Target, a DUF86 domain-containing protein from Methanoregula sp.: MSGRNTLELIHGILTEITKVSRLIEGYQYEDFYRDEQTYTMVTGCIRNLDTMARQMPTIIQVKYALLPWKELAALEEEVAHADTVTRPGVIWRICTETLPRIQPLVENLIEELEK

Starting binder, a minibinder of 88 residues: MSEEERKLYEEYLKELKEILKRHEKYSYSELIEVLRKKGEDKYADVLQMMVDVAEGKKEVELEEIKVLVEVAEEVLEKAEKLLEEEES

Folding the sequences together gives this model.
């Protein structure tokens, strides 16, 4: 994998994370699961994040081990394992806890690679 | 690949081989096995790639062999630490 493809994938990851943040801005949990369009779009972002993390070459994941590649590549599985009752809560936790924690790590990596 | 790129590749390959030679306390098979046993499959995959490239069984892109050299010590030391922890 060339260095350009790696940076493009990392930028794609940040794009999806920031899109989730924008989609749920100002929401409480009840607002989120009642908004079918936002729920669907957020779910798509989570799937895209999973895909991009899986596309990252293993040697790059080892080089940048400070990023939680395993956690990103497990997001879709976490959603799929939840039953219908608990799934919206799992997705909400990803949006409000997991992705915000990961975002600055991705931002710092991009800044480092672009120096 | 240009002549300059081929020359760089051979220099990285030489360095990778030298790093591997400095870490012969355990067989690479043992190191790969302990990484997989402890759930470190990504590190195991990279160590397997390092060995395959060094033995001439696999050729990778110039940027890939550069990254292999950059991570080689960390991968080997992680595996050695895990194996030594099992023995204590």
């Amino acid at each position: 994998m060339s260095g350009r493809n790696t940076l493009e994938l990392i930028h794609g990851i940040l794009t999806e994370i920031t899109k989730v943040s924008r989609l749920i801005e100002g929401y409480q949990y009840e607002d989120f699961y009642r908004d079918e369009q936002t729920y669907t779009m957020v779910t798509g972002c989570i799937r895209n994040l999973d895909t991009m993390a899986r596309q990252m070459p293993t040697i790059i994941q080892v080089k940048y081990a400070l990023l939680p590649w395993k956690e990103l590549a497990a997001l879709e599985e976490e959603v799929a394992h939840a039953d219908t009752v608990t799934r919206p809560g799992v997705i909400w936790r990803i949006c409000t806890e997991t992705l915000p924690r990961i975002q600055p790590l991705v931002e710092n990596l991009i800044e480092e690679l672009e120096k | 690949m240009s002549e300059e790129e081929r020359k760089l590749y051979e220099e990285y390959l030489k360095e990778l081989k030298e790093i591997l030679k400095r870490h012969e306390k355990y067989s690479y098979s043992e190191l790969i096995e302990v990484l997989r046993k402890k759930g470190e499959d990504k590190y195991a995959d990279v160590l397997q790639m390092m060995v395959d490239v060094a033995e001439g069984k696999k050729e990778v892109e110039l940027e890939e062999i550069k990254v292999l050299v950059e991570v080689a010590e960390e991968v080997l030391e992680k595996a050695e630490k895990l194996l030594e922890e099992e023995e204590s």

The site centered on a helical stretch of the target bearing Thr58, Ile59, Val62 and Lys63, with the target's N-terminus nearby. From the binder's third helix, Lys42 lay against Thr58 and Gln61, Tyr43 against Val62, Val46 across Thr58, Ile59 and Val62, and Met49 against Ile59. From its fourth helix, Glu64 met Ile59, Val67 met Ile59 and Lys63, Val71 met Val62 and Lys63, and Glu70 formed a salt bridge with Lys63.

All structures and effects on binding were computed, and none was measured. Each design was made from the best one so far, called the baseline, and compared with it.

## Design 1: E70M

Modeling suggested that, upon E70M, the binder lost affinity for the target. Glu70 had paired with the target's Lys63, and the mutant could not be placed reliably. Methionine is similar in length but uncharged, so loss of the salt bridge was the likely cause.

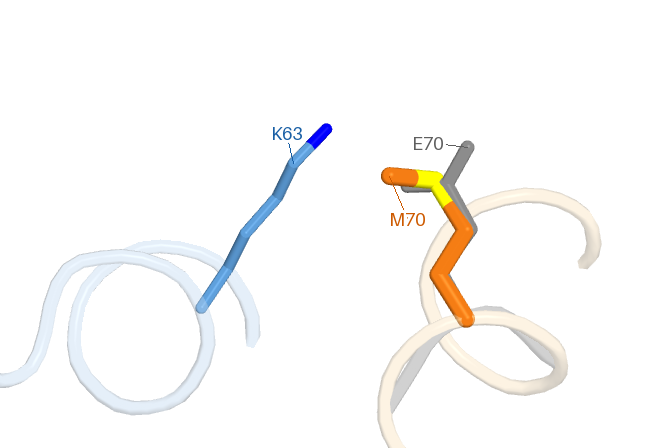
E70M overlaid on the earlier pose near target Lys63, with the old side chain gray, the new one orange and target residues blue. The close-ups each come from a single predicted structure, whose polar contacts are dashed; the text goes by what most predictions agree on, which may be fewer bonds.

## Design 2: E64D

The mutation E64D left predicted binding about the same. The shorter aspartate kept the contact with the target's Ile59 and added a hydrogen bond to the backbone of Met1, while binder Glu63 reached Ser2 and Val67 reached Ile60. These additions brought no clear benefit, and the baseline stayed.

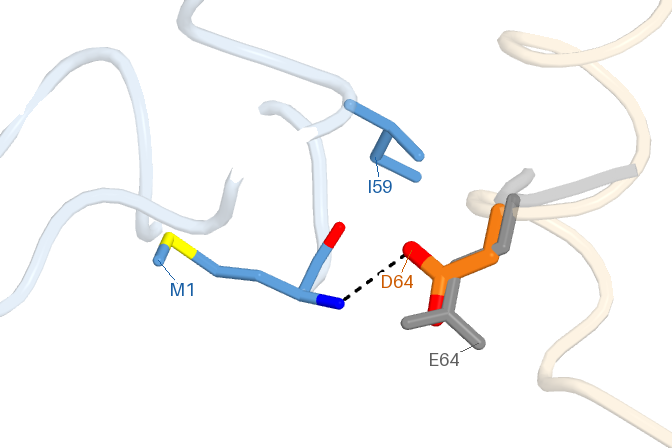
E64D beside target Met1 and Ile59.

## Design 3: E74G

Relative to the baseline, E74G made the binder a better predicted partner for the target. Glu74 had only grazed the target's Val62, and glycine made no lasting contact. The contacts did not explain the gain, though removing a charge from beside a nonpolar residue may have helped. This design became the baseline.

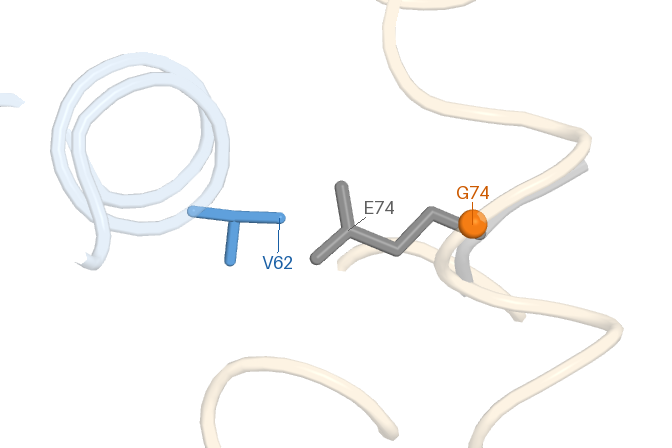
E74G near target Val62.

## Design 4: V46H

Upon V46H, the binder's modeled affinity fell sharply. Val46 had nestled among the target's Thr58, Ile59 and Val62, and with histidine no dependable complex emerged. A larger, polar ring probably could not occupy the space filled by a compact aliphatic side chain.

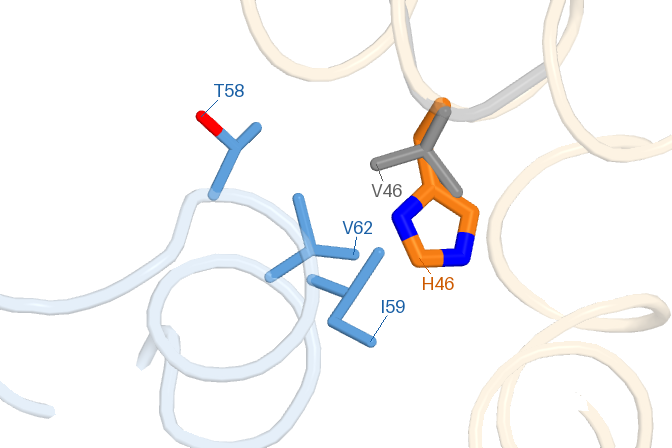
V46H overlaid on the earlier pose, with target Thr58, Ile59 and Val62.

## Design 5: K42Q/V67E/E70Q/V75W

The binder received K42Q/V67E/E70Q/V75W, and the computed outcome was a steep decline. Its placement became uncertain. The mutations replaced Lys42, by now hydrogen-bonded to the target's Gln61, put a charge where Val67 had met Ile59, neutralized the partner of Lys63, and added bulk at the margin of Val62. Their effects could not be separated.

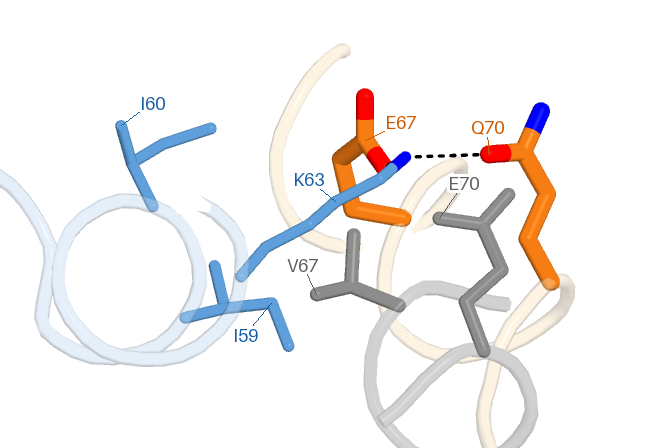
V67E/E70Q with target Ile59, Ile60 and Lys63.

## Design 6: E70W

Compared with the baseline, E70W gave a far poorer predicted binder. The model found no convincing arrangement of the pair. Like methionine, tryptophan offered no negative charge to the target's Lys63, and its bulky ring may have been harder still to accommodate.

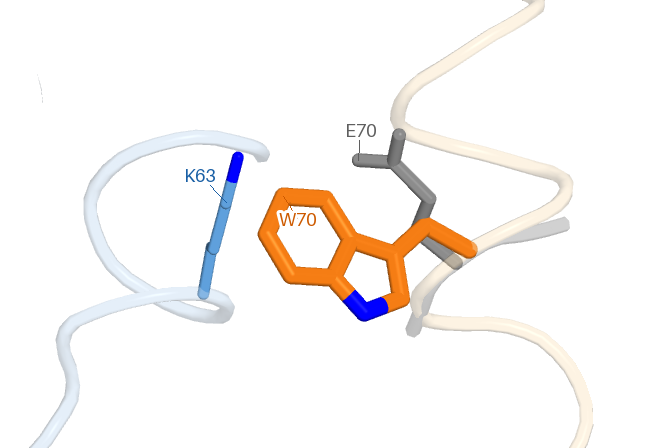
E70W beside target Lys63.

## Design 7: K42Y/V46S/E70R/V75A

Modeling indicated that, with K42Y/V46S/E70R/V75A, the binder lost much of its affinity. No trustworthy pose remained. Serine offered little nonpolar surface to the target's Thr58, Ile59 and Val62, and arginine set a like charge opposite Lys63. Either could have sufficed, although the aromatic ring at 42 and the trimming of peripheral Val75 may have contributed.

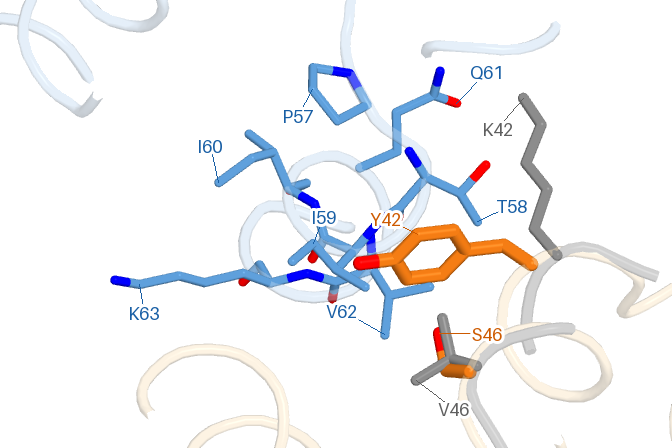
K42Y/V46S overlaid on the earlier pose, along target Pro57 to Lys63.

## Design 8: K42Q/V67N/E70Q/V71Y

The next change was K42Q/V67N/E70Q/V71Y, and predicted binding declined severely. The binding mode was left unresolved. Val67, Glu70 and Val71 had surrounded the target's Lys63, the valines against its side and the glutamate at its charged tip. Two neutral amides and a large ring plausibly dismantled this arrangement, but Lys42, the partner of Gln61, was replaced too.

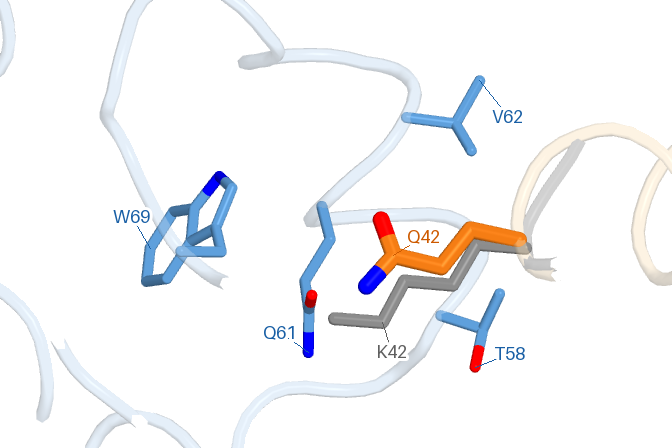
K42Q overlaid on the earlier pose, with target Thr58, Gln61, Val62 and Trp69.

## Design 9: D45E/V67I

Against the baseline, D45E/V67I yielded a stronger binder in the model. Asp45 had made no persistent contact, whereas glutamate, one methylene longer, lay against the target's Thr58 and hydrogen-bonded to it. Ile67 met Ile59 and Lys63 just as valine had. The new hydrogen bond was an attractive explanation, though this design did not isolate it. Both mutations were carried forward.

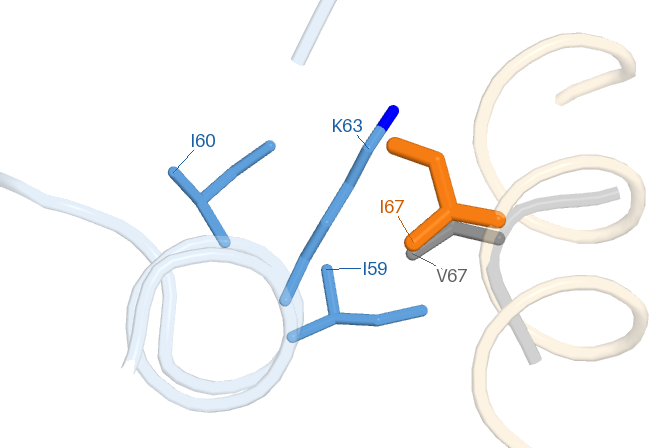
V67I with target Ile59, Ile60 and Lys63.

## Design 10: K42A

Upon K42A, the binder was predicted to gain affinity. In this baseline Lys42 had rested against the target's Thr58. Alanine only skimmed Thr58, Gln61 and Val62, but binder Val71 recovered its contact with Val62. Removing a long, flexible side chain may have let the helices settle better on the site. K42A joined the baseline.

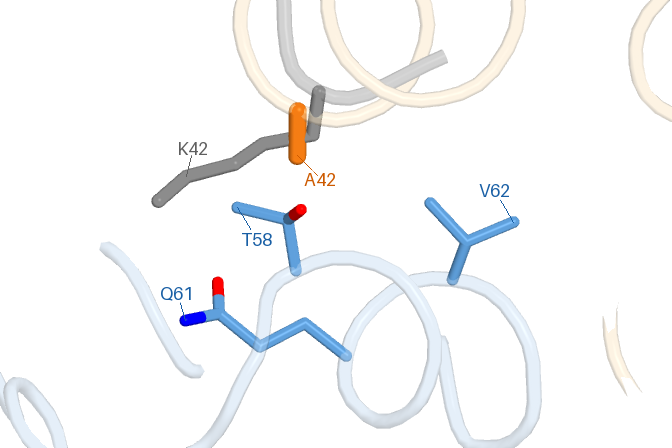
K42A with target Thr58, Gln61 and Val62.

## Design 11: V71A

The binder was given V71A, and the modeled result was a large decline. Val71 had covered the target's Val62 and Lys63, while alanine scarcely reached Val62. A new contact between binder Leu68 and Ile59 did not compensate. Losing two methyl groups apparently left an important nonpolar space unfilled.

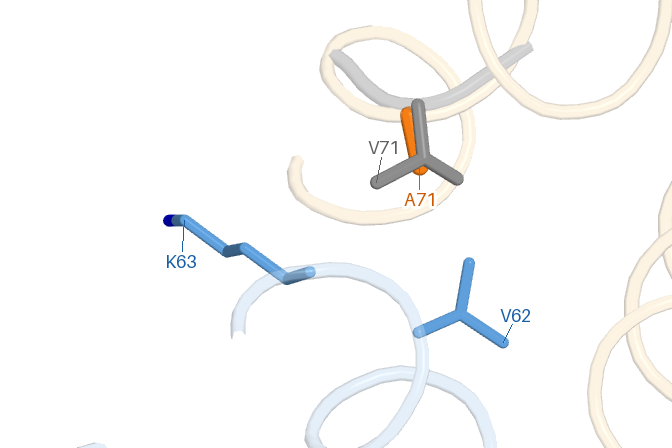
V71A with target Val62 and Lys63.

## Design 12: E45D/E64R/I67D/E70I

Relative to the baseline, E45D/E64R/I67D/E70I made a weaker predicted binder. Asp45 touched the target's Thr58 without the hydrogen bond, and Arg64 bonded to the backbone of Met1. Ile70 left the interface, but Asp67 took over the salt bridge to Lys63, which perhaps explained why a defined pose survived. Binder Leu68 replaced Met49 against Ile59. The loss could not be assigned to one mutation.

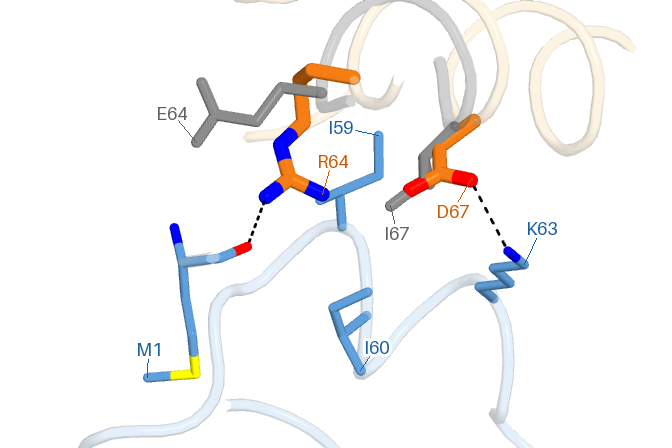
I67D/E64R with target Met1, Ile59, Ile60 and Lys63.

## Design 13: E63I/E64V

Calculations suggested that E63I/E64V cost the binder a great deal of affinity. The pose shifted: Ile63 settled against the target's Thr6, Leu7 and Leu113, binder Glu61 hydrogen-bonded to Thr6, and Val64 only brushed Thr6 and Ile59. Meanwhile binder Met49 left Ile59 and Val71 left Val62. The new nonpolar surface seemed to draw the binder toward a neighboring patch at the expense of its original contacts.

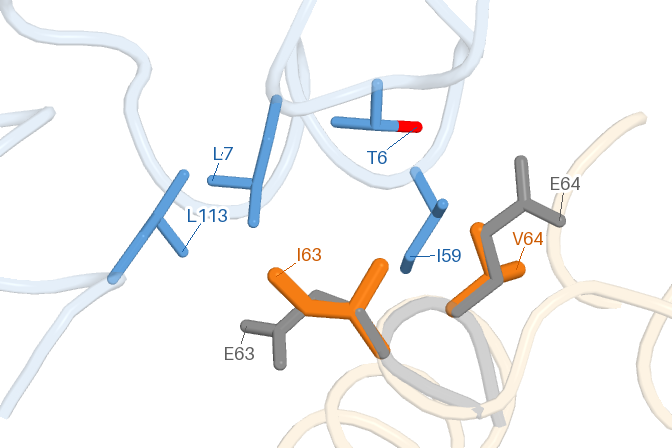
E63I/E64V with target Thr6, Leu7, Ile59 and Leu113, the old binder overlaid on the new pose.

## Design 14: A42K/E45L/V46K/E70P

With A42K/E45L/V46K/E70P, the outcome for predicted binding was a sharp drop. The model could not settle on a complex. Leucine could not hydrogen-bond to the target's Thr58, Lys46 brought a charge to Ile59 and Val62, and proline removed the partner of Lys63 while probably distorting the helix. Lysine also returned to 42, leaving several plausible causes.

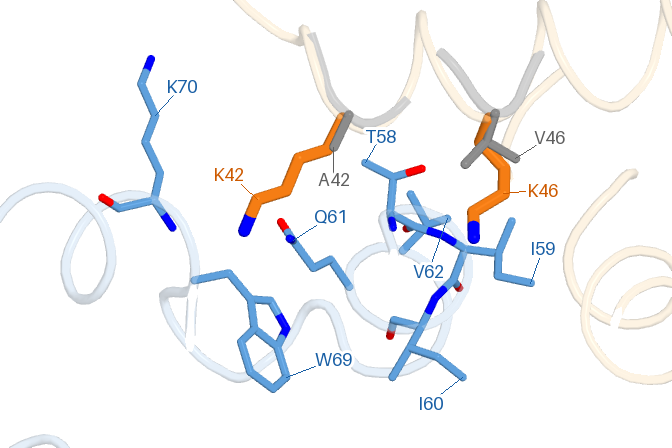
V46K/A42K overlaid on the earlier pose, with target Thr58 to Val62, Trp69 and Lys70.

## Design 15: E64M

Set against the baseline, E64M produced a poorer binder in the calculations. Methionine touched the target's Ile59 as glutamate had, while binder Leu68 gained a contact with Ile59 and Met49 lost one. The contacts gave no clear cause, but a more hydrophobic residue at this edge evidently offered no advantage.

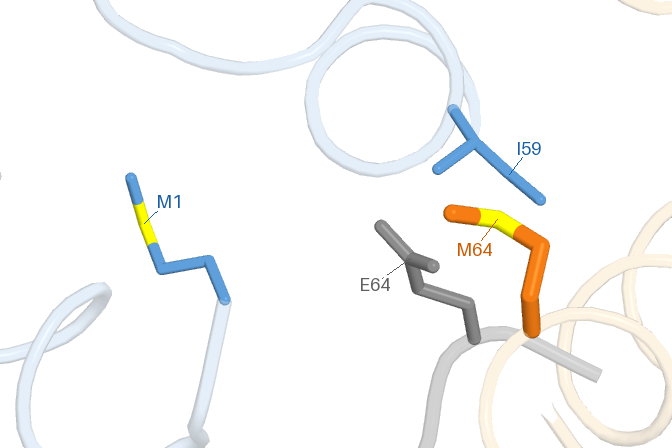
E64M with target Met1 and Ile59.

## Design 16: I67V

Modeling suggested that, upon I67V, the binder retained its affinity. Both side chains lay against the target's Ile59 and Lys63, so the extra methyl group appeared dispensable. This pointed to D45E as the main source of the gain in design 9, although position 42 had since changed. The baseline kept isoleucine.

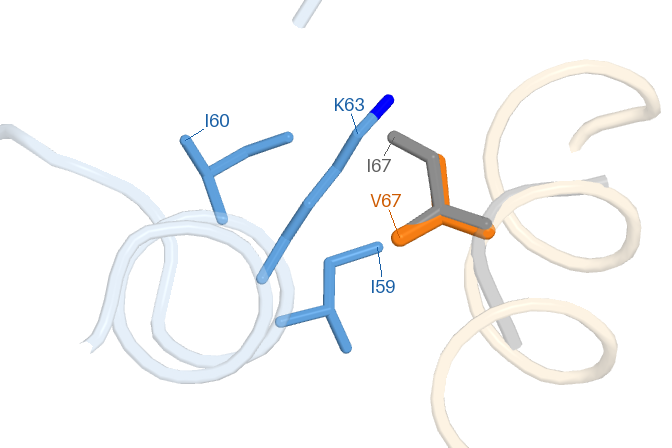
I67V with target Ile59, Ile60 and Lys63.

## Design 17: Y43F/E64D/I67V/V71I

The binder was changed by Y43F/E64D/I67V/V71I, and predicted binding improved. Phe43, lacking tyrosine's hydroxyl, kept the contact with the target's Val62 and also reached Ala65. Ile71 presented a slightly larger surface to Val62 and Lys63. Val67 kept its partners, and Asp64 made only glancing contact with Met1 and Ile59. Since E64D and I67V had each been neutral in earlier backgrounds, Y43F and V71I were the likelier contributors, though neither was tested alone. All four entered the baseline.

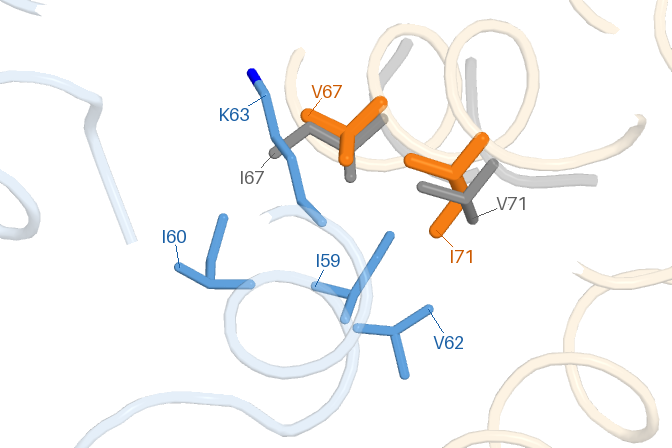
I67V/V71I with target Ile59, Ile60, Val62 and Lys63.

## Design 18: A42Y/E45K/V67L/L68Y

Relative to the baseline, A42Y/E45K/V67L/L68Y made the binder a much weaker partner in the model. No credible docking was obtained. Lysine replaced the glutamate bonded to the target's Thr58, tyrosine filled a position where alanine had been favored, and two side chains against Ile59 grew larger. Crowding was a reasonable explanation, but no single culprit could be identified.

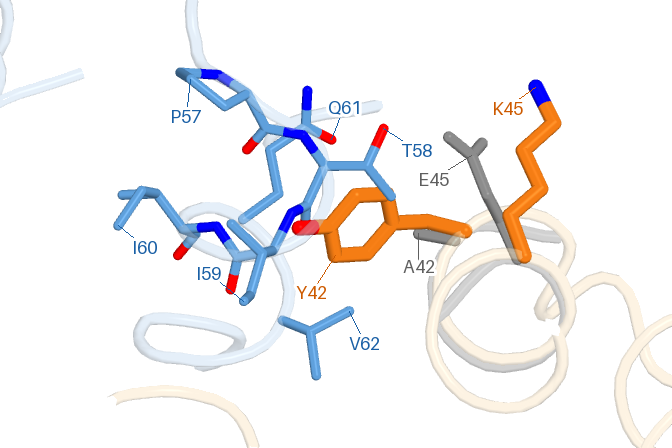
A42Y/E45K overlaid on the earlier pose, along target Pro57 to Val62.

## Design 19: L68R

Upon L68R, the binder's computed affinity dropped substantially. Arginine still touched the target's Ile59, as leucine had, but binder Glu63 lost its contact with Ser2 and its hydrogen bond to the backbone of Gly3, and Val67 parted from Lys63. A long, charged side chain beside Ile59 probably disturbed the seating of the fourth helix.

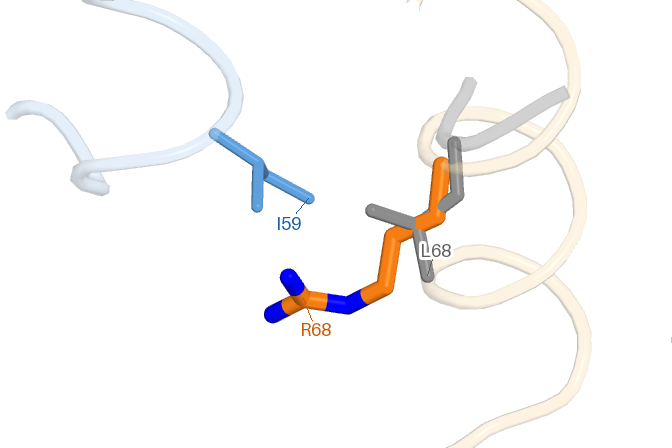
L68R beside target Ile59.

## What the target favored

Design 17 was the best overall. It differed from the start by K42A/Y43F/D45E/E64D/V71I/E74G, and its predicted binding was far better, with a confidently modeled interface.

Final binder: MSEEERKLYEEYLKELKEILKRHEKYSYSELIEVLRKKGEDAFAEVLQMMVDVAEGKKEVELEDIKVLVEIAEGVLEKAEKLLEEEES

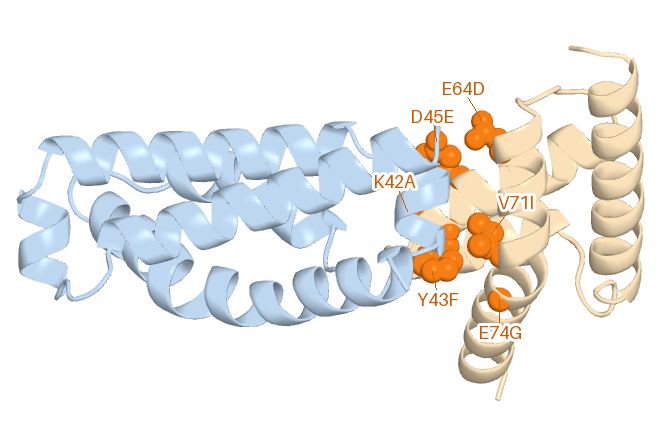
The final complex, with the target pale blue, the binder pale orange and side chains that differ from the start as orange spheres.

The predictions favored a close-fitting nonpolar surface over the target's Ile59, Val62 and the flank of Lys63. On the binder, this meant a compact valine at 46, valine or isoleucine at 67, leucine at 68, and a branched side chain at 71, where alanine was too small. Phe43 extended the surface to Ala65.

Polar contacts framed this core. The model preferred Glu70 opposite the target's Lys63 and a glutamate at 45, long enough to hydrogen-bond to Thr58, while binder Glu63 bonded to the backbone of Gly3. At the margins, it favored alanine at 42, glycine at 74 and either acidic residue at 64.

The changes to avoid, by these predictions, were removing the charge at 70, placing bulky polar or charged residues at 46 or 68, shrinking 71, and making the edge at 63 and 64 hydrophobic.